Scientist: The target is an MmcQ/YjbR family DNA-binding protein from Bacteroidales.

Target sequence: MNIEEYRDYCVGLKGAEECFPFGGDTLVYKVLGKMFTYAGLEPRDGRFIANMKCDTEWSAELMERYSGITFGYHSDKKYWITVELESDVPDELIRRLISHSIDEVVKKMPKKAQRLYREM

Starting nanobody, numbered sequentially: EVQLVESGGGVVQPGGSLRLSCAASGSIGSILLSAWYRQAPGKQRELVALINNFGGIKSADSVKGRFTISRVNAKDTVYLQMNSLRPEDTALYYCYMVFLSDSDFIGYWGQGTLVTVSS

Predicted complex (target, then binder):
Amino acid sequence: MNIEEYRDYCVGLKGAEECFPFGGDTLVYKVLGKMFTYAGLEPRDGRFIANMKCDTEWSAELMERYSGITFGYHSDKKYWITVELESDVPDELIRRLISHSIDEVVKKMPKKAQRLYREM
Amino acid sequence: EVQLVESGGGVVQPGGSLRLSCAASGSIGSILLSAWYRQAPGKQRELVALINNFGGIKSADSVKGRFTISRVNAKDTVYLQMNSLRPEDTALYYCYMVFLSDSDFIGYWGQGTLVTVSS
């Protein structure tokens, strides 16, 4: 998956809002005001990376299986993972992880907001 | 609560150099973006340089080639190396950092450090 395919998938997700809160080189996607994924628009060492929330048990398995999945920038690596977009990680898995990140974000919202999301 | 502590400001002659530093205390998460802004008397605050979590750097045209933003391995400290300083660089320099806390991002400003470029 390249950065344009990542952007196309994210913008098509239910309730997804694209924004550039830091001057245009950091791409951020929010659902109901909460960030669920973000990526740099400038490659780092020839690589594009994206960050997303992931279940702690699943993230541990993923990091063992894929070199393209590593610790997030949070000191407790259990909450966010870093995914290298053009790596050993299959495109289908990246799409599942992005959608999973939305579910992880929504489940922490107040029940009224969770219901609003479901009825969208 | 996060507090940003700037240092390294001072008085310098034209053509001189200064290095500003900004250290965060009371961190609530990882730093998503670090930046330096400046405000001269009677002017609006303007971006000088930023460095994001991906290593991307953006600088104002007026400082390109002269000022370099960087971070050290500690990740809670950002620097601004200012070379070939000019009188028009005289301003109050502010540190700005954005932290990721859970699924929110929260920005903090420092109090500012004064840079004066004069003979």

Colleague: All structures and binding effects here are computed predictions, not measurements.

Scientist: What does S103Q do in the binder's CDR3?

Colleague: Predicted binding is reduced. Ser103 lies against the target's Lys34 and hydrogen-bonds to its Lys53 and Met35 backbone. Glutamine may be too long here, though the variant cannot be placed reliably. The starting design remains the incumbent, our best so far.

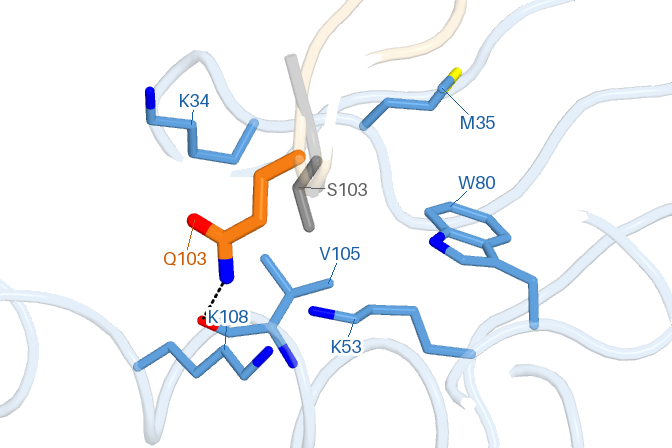
S103Q near target Lys34, Met35 and Lys53, with the old side chain gray, the new one orange and target residues blue. Only one of the repeated predictions is pictured each time, with dashes for its possible hydrogen bonds; the text goes by what most predictions agree on, which may be fewer bonds.

Scientist: What about N52E+L100Y, in CDR2 and CDR3?

Colleague: The pair is predicted to destabilize the complex. Asn52 only grazes the target's Asp25 and Thr26, while Leu100 nestles against its Met35, Tyr73 and Trp80. Glutamate might repel Asp25, or tyrosine might crowd its neighbors, but the binding geometry becomes too uncertain to tell.

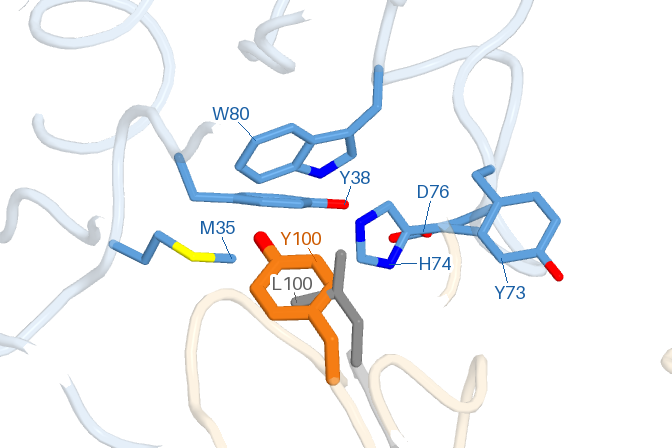
L100Y with target Met35, Tyr73 and Trp80.

Scientist: And F54Y+D102N, in the same loops?

Colleague: A predicted loss, with no dependable pose. Phe54 covers the target's Tyr38, Ala39, Gly40 and Ile49, and Asp102 forms salt bridges with its Lys53 and Lys108. Either adding a hydroxyl at that largely nonpolar patch or removing the charge could be responsible.

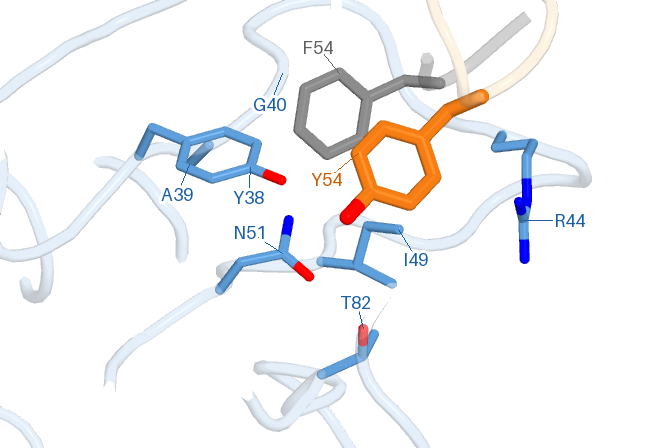
F54Y laid onto the earlier design's pose, with target Tyr38, Ala39, Gly40 and Ile49.

Scientist: How does N53L+S103Q compare?

Colleague: It is inferior by the score, and its placement is unclear. In CDR2, Asn53 just brushes the target's Tyr38 and Arg44. S103Q already loses on its own, so we learn little about leucine.

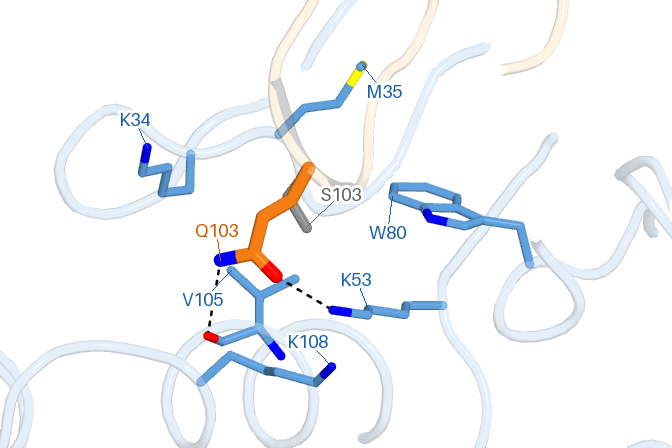
S103Q with target Lys34, Met35 and Lys53.

Scientist: Suppose the step is L50F+D102Y?

Colleague: That is expected to reduce affinity. Leu50, in CDR2, hardly reaches the target's Asp25. Tyrosine, like asparagine, lacks the charge Asp102 offers the target's lysines. That is a plausible cause, but both replacements come with a second edit and no trustworthy pose.

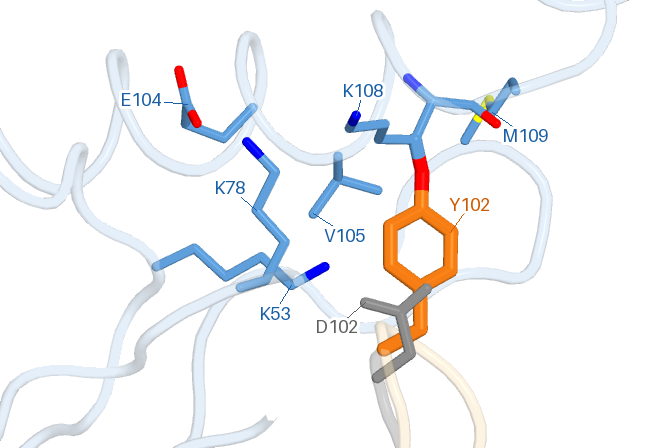
D102Y with target Lys53 and Lys108.

Scientist: What happens with V98T in CDR3?

Colleague: Predicted binding is improved, and this becomes the incumbent. Threonine keeps valine's branched shape, swapping a methyl for a hydroxyl. Both rest against Phe22 in a target loop, so the contacts don't explain the gain.

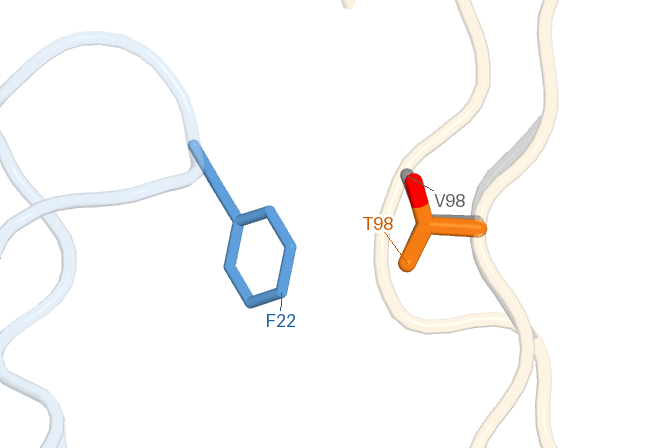
V98T with target Phe22.

Scientist: And F105N, further along CDR3?

Colleague: A large predicted loss. Phe105 lies across the target's Pro21, Phe22, Lys30 and Met35. Short, neutral asparagine probably gives up that packing with little in return, although its position can't be resolved.

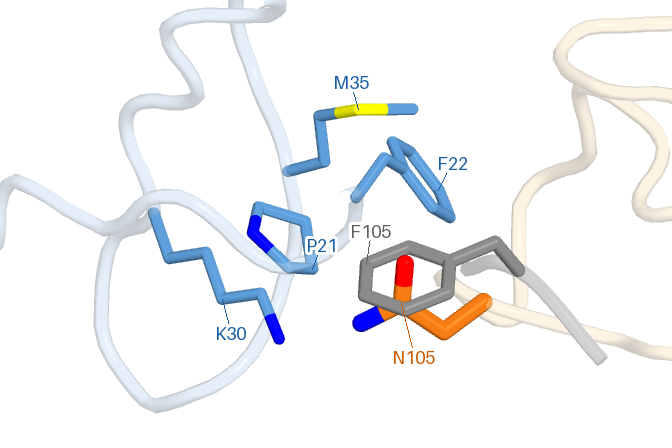
F105N with target Pro21, Phe22, Lys30 and Met35.

Scientist: What does L33V do in CDR1?

Colleague: It is predicted to destabilize the complex. Valine still meets the target's Phe22, as leucine does, but the binder's Asp102 loses its backbone hydrogen bond to target Trp80. The shorter side chain may subtly change how the nanobody sits.

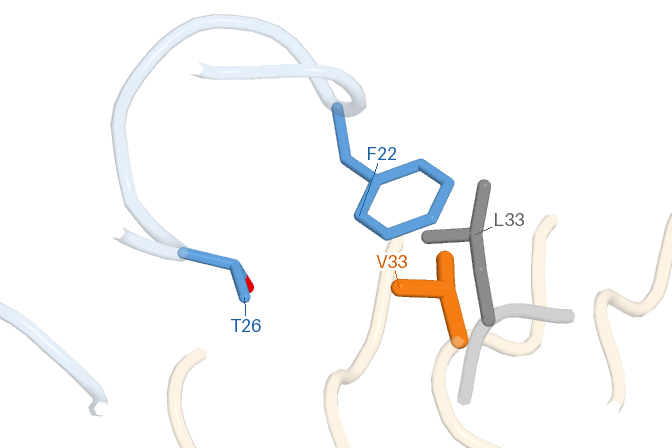
L33V with target Phe22 and Thr26.

Scientist: And its neighbor, with L32M?

Colleague: Predicted binding is reduced. Methionine keeps leucine's contacts with the target's Phe22 and Tyr38. Elsewhere some contacts form, while the binder's Ser103 leaves target Val105 and its Phe105 leaves target Lys30. Leucine's shape may fit better, but the evidence is mixed.

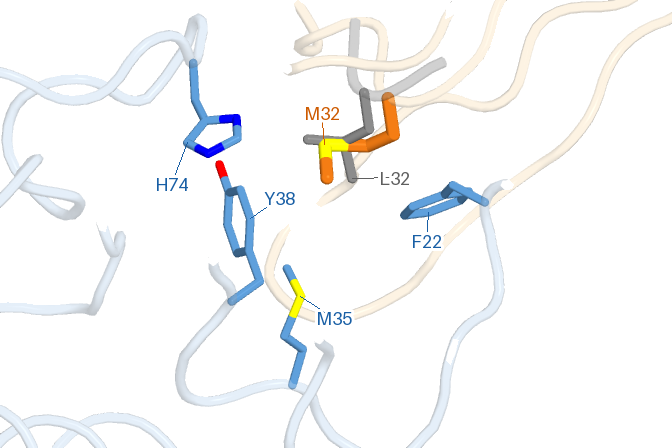
L32M with target Phe22 and Tyr38.

Scientist: How about L33Q+F105E?

Colleague: A large predicted gain, and both edits join the incumbent. Gln33 stays against the target's Phe22. Glu105 gives up the ring's packing on Pro21 and Phe22, but keeps Met35 and forms a salt bridge with Lys30, which asparagine cannot do. The binder's Leu32 now reaches Met35 and its Leu50 reaches Phe22 and Gly23, though Ser103 loses its bond to target Lys53. The charge pair is an appealing explanation, but neither edit is tested alone.

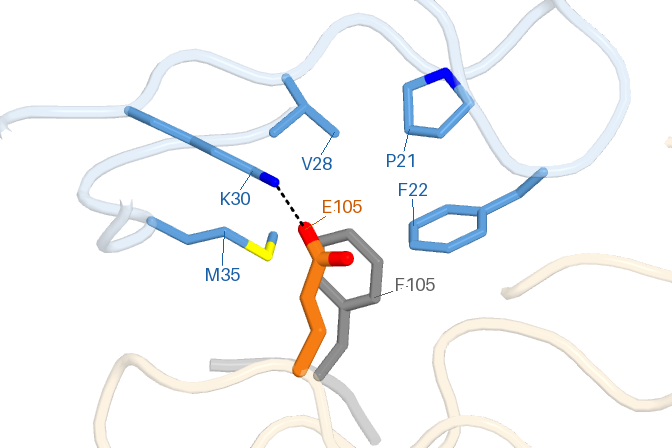
F105E with target Pro21, Phe22, Lys30 and Met35.

Scientist: What comes of L100I in CDR3?

Colleague: It is far inferior by the score. Isoleucine touches the target's Met35, Tyr38 and Trp80, as leucine does in the incumbent, and even adds a backbone hydrogen bond to Tyr73. However, the binder's Leu32 loses Met35, Leu50 loses Gly23, and Asn52 loses its bond to the Phe22 backbone. Branching nearer the main chain may shift the whole fit.

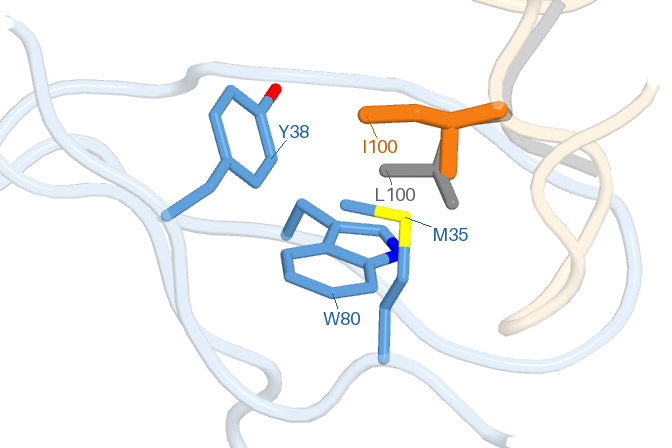
L100I with target Met35, Tyr38 and Trp80.

Scientist: And N52F in CDR2?

Colleague: That is expected to reduce affinity sharply. In the incumbent, Asn52 hydrogen-bonds to the target's Asp25, Thr26 and Phe22 backbone. Phenylalanine merely leans on Phe22, and the binder's Leu50 and Lys58 lose their contacts with that loop. A bulky nonpolar ring seems ill suited to these polar partners.

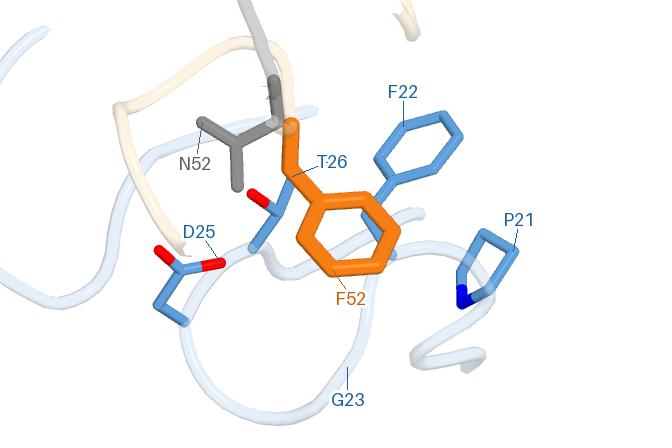
N52F with target Phe22, Gly23, Asp25 and Thr26.

Scientist: Back in CDR1, what about L32I?

Colleague: A predicted loss. Isoleucine retains the target's Phe22 and Tyr38 but misses Met35. The binder's Leu50 and Asn52 also lose contacts around Phe22, despite new hydrogen bonds to target Tyr38 and His74. As with methionine, being hydrophobic is apparently not enough.

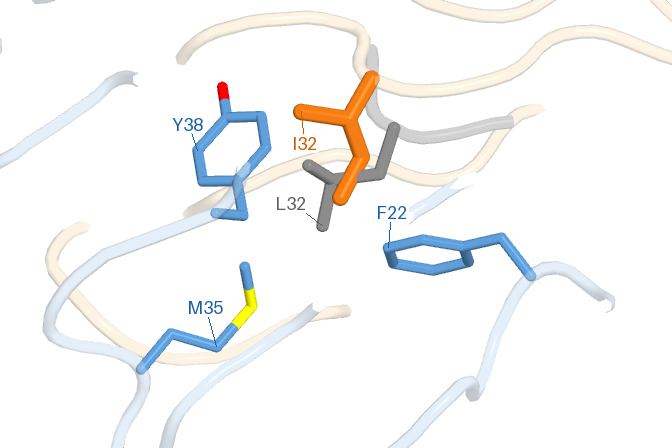
L32I with target Phe22, Met35 and Tyr38.

Scientist: How does I31M+D104S fare, in CDR1 and CDR3?

Colleague: Predicted binding is greatly reduced. Ile31 has no consistent partner, and methionine only skims the target's Tyr73. Ser104 replaces a salt bridge to target Lys34 with a hydrogen bond. The binder's Asp102 picks up that lysine, while Leu50 and Asn52 lose contacts around target Phe22. The missing charge may matter, but the edits can't be separated.

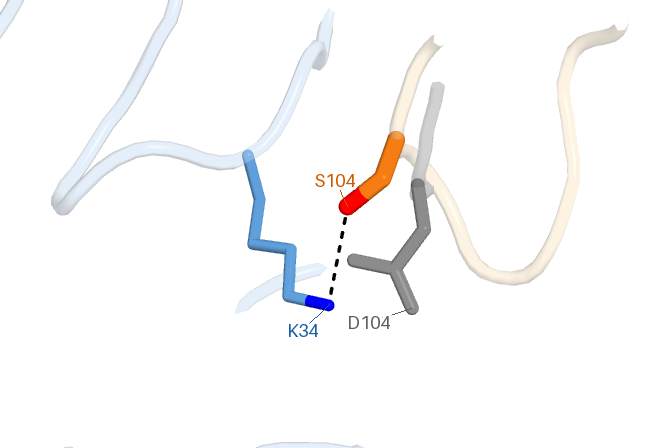
D104S with target Lys34.

Scientist: What does N52S give in CDR2?

Colleague: Predicted binding is essentially unchanged, so Asn52 stays. Serine keeps only the hydrogen bond to the target's Asp25, and the binder's Gly56 backbone adds another to it. This suggests a small polar residue can suffice.

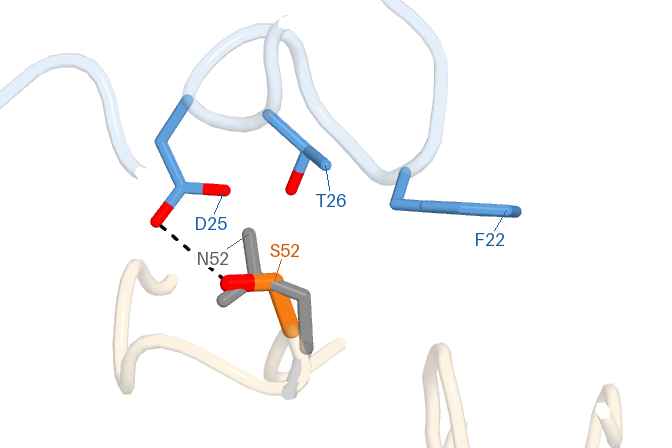
N52S with target Phe22, Asp25 and Thr26.

Scientist: And L50Y nearby?

Colleague: It is predicted to destabilize the complex considerably. Leucine sits against the target's Phe22 and Gly23, whereas tyrosine packs against Phe22 and Asp25 and hydrogen-bonds to both. Yet the binder's Asn52 loses its bond to Phe22, Lys58 leaves Gly23, and Glu105 loses its salt bridge to Lys30. The larger ring seems to disrupt more than it adds.

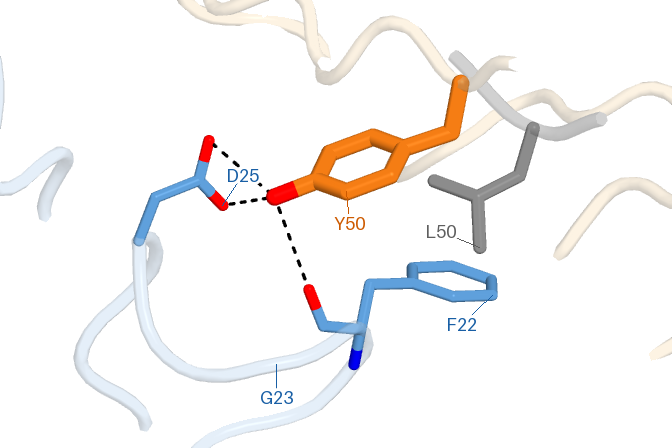
L50Y with target Phe22, Gly23 and Asp25.

Scientist: What about N53F, also in CDR2?

Colleague: That is expected to enhance affinity, and it enters the incumbent. Asn53 makes only glancing contact with the target's Tyr38 and Asn51. Phenylalanine packs against both and against Tyr73, whose backbone gains a hydrogen bond from the binder's Ser30. The ring probably fills unused space by the two tyrosines.

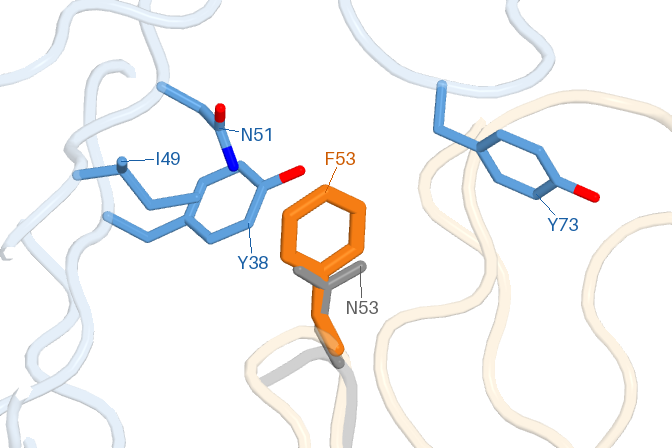
N53F with target Tyr38, Asn51 and Tyr73.

Scientist: And S103L in CDR3?

Colleague: A large predicted loss, with no well-defined pose. Ser103 tucks against the target's Lys34 and Val105 and bonds to the Met35 backbone through both its main chain and its hydroxyl. Leucine lacks that hydroxyl and, like glutamine, is probably too big.

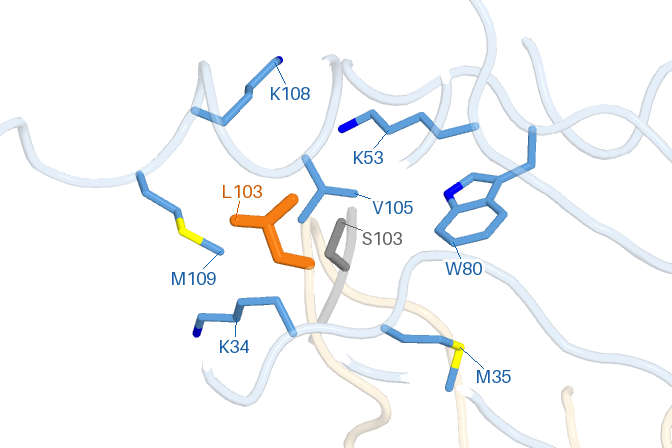
S103L with target Lys34, Met35 and Val105.

Scientist: Which design is best overall?

Colleague: The one carrying L33Q+N53F+V98T+F105E. It is far superior to the start by the score, and its interface is predicted with confidence.

Final sequence: EVQLVESGGGVVQPGGSLRLSCAASGSIGSILQSAWYRQAPGKQRELVALINFFGGIKSADSVKGRFTISRVNAKDTVYLQMNSLRPEDTALYYCYMTFLSDSDEIGYWGQGTLVTVSS

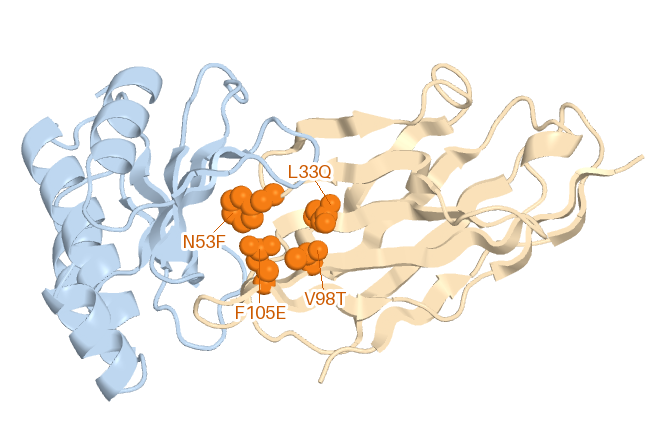
The final complex, with the target pale blue, the binder pale orange and side chains that differ from the start as orange spheres.

Scientist: So what does this target want from a binder?

Colleague: The predictions favor a nonpolar core with well-placed polar partners. Keep leucine at binder positions 32, 50 and 100, against the target's Phe22, Met35, Tyr38 and Trp80. Phe53 and Phe54 cover the surface around target Tyr38, while Gln33 and Thr98 adjoin Phe22.

The favored CDR3 is acidic, with Asp102, Asp104 and Glu105 facing the target's Lys53, Lys34 and Lys30, although the evidence for each charge involves paired edits. Small polar residues suit binder positions 52 and 103: asparagine or serine beside target Asp25, and serine along the Met35 backbone.

Avoid bulk at 50, 52 and 103, valine at 33, asparagine at 105, and even conservative swaps at 32 and 100. An extra hydrogen bond can come with weaker predicted binding when contacts slip elsewhere, especially around the target's Phe22 loop.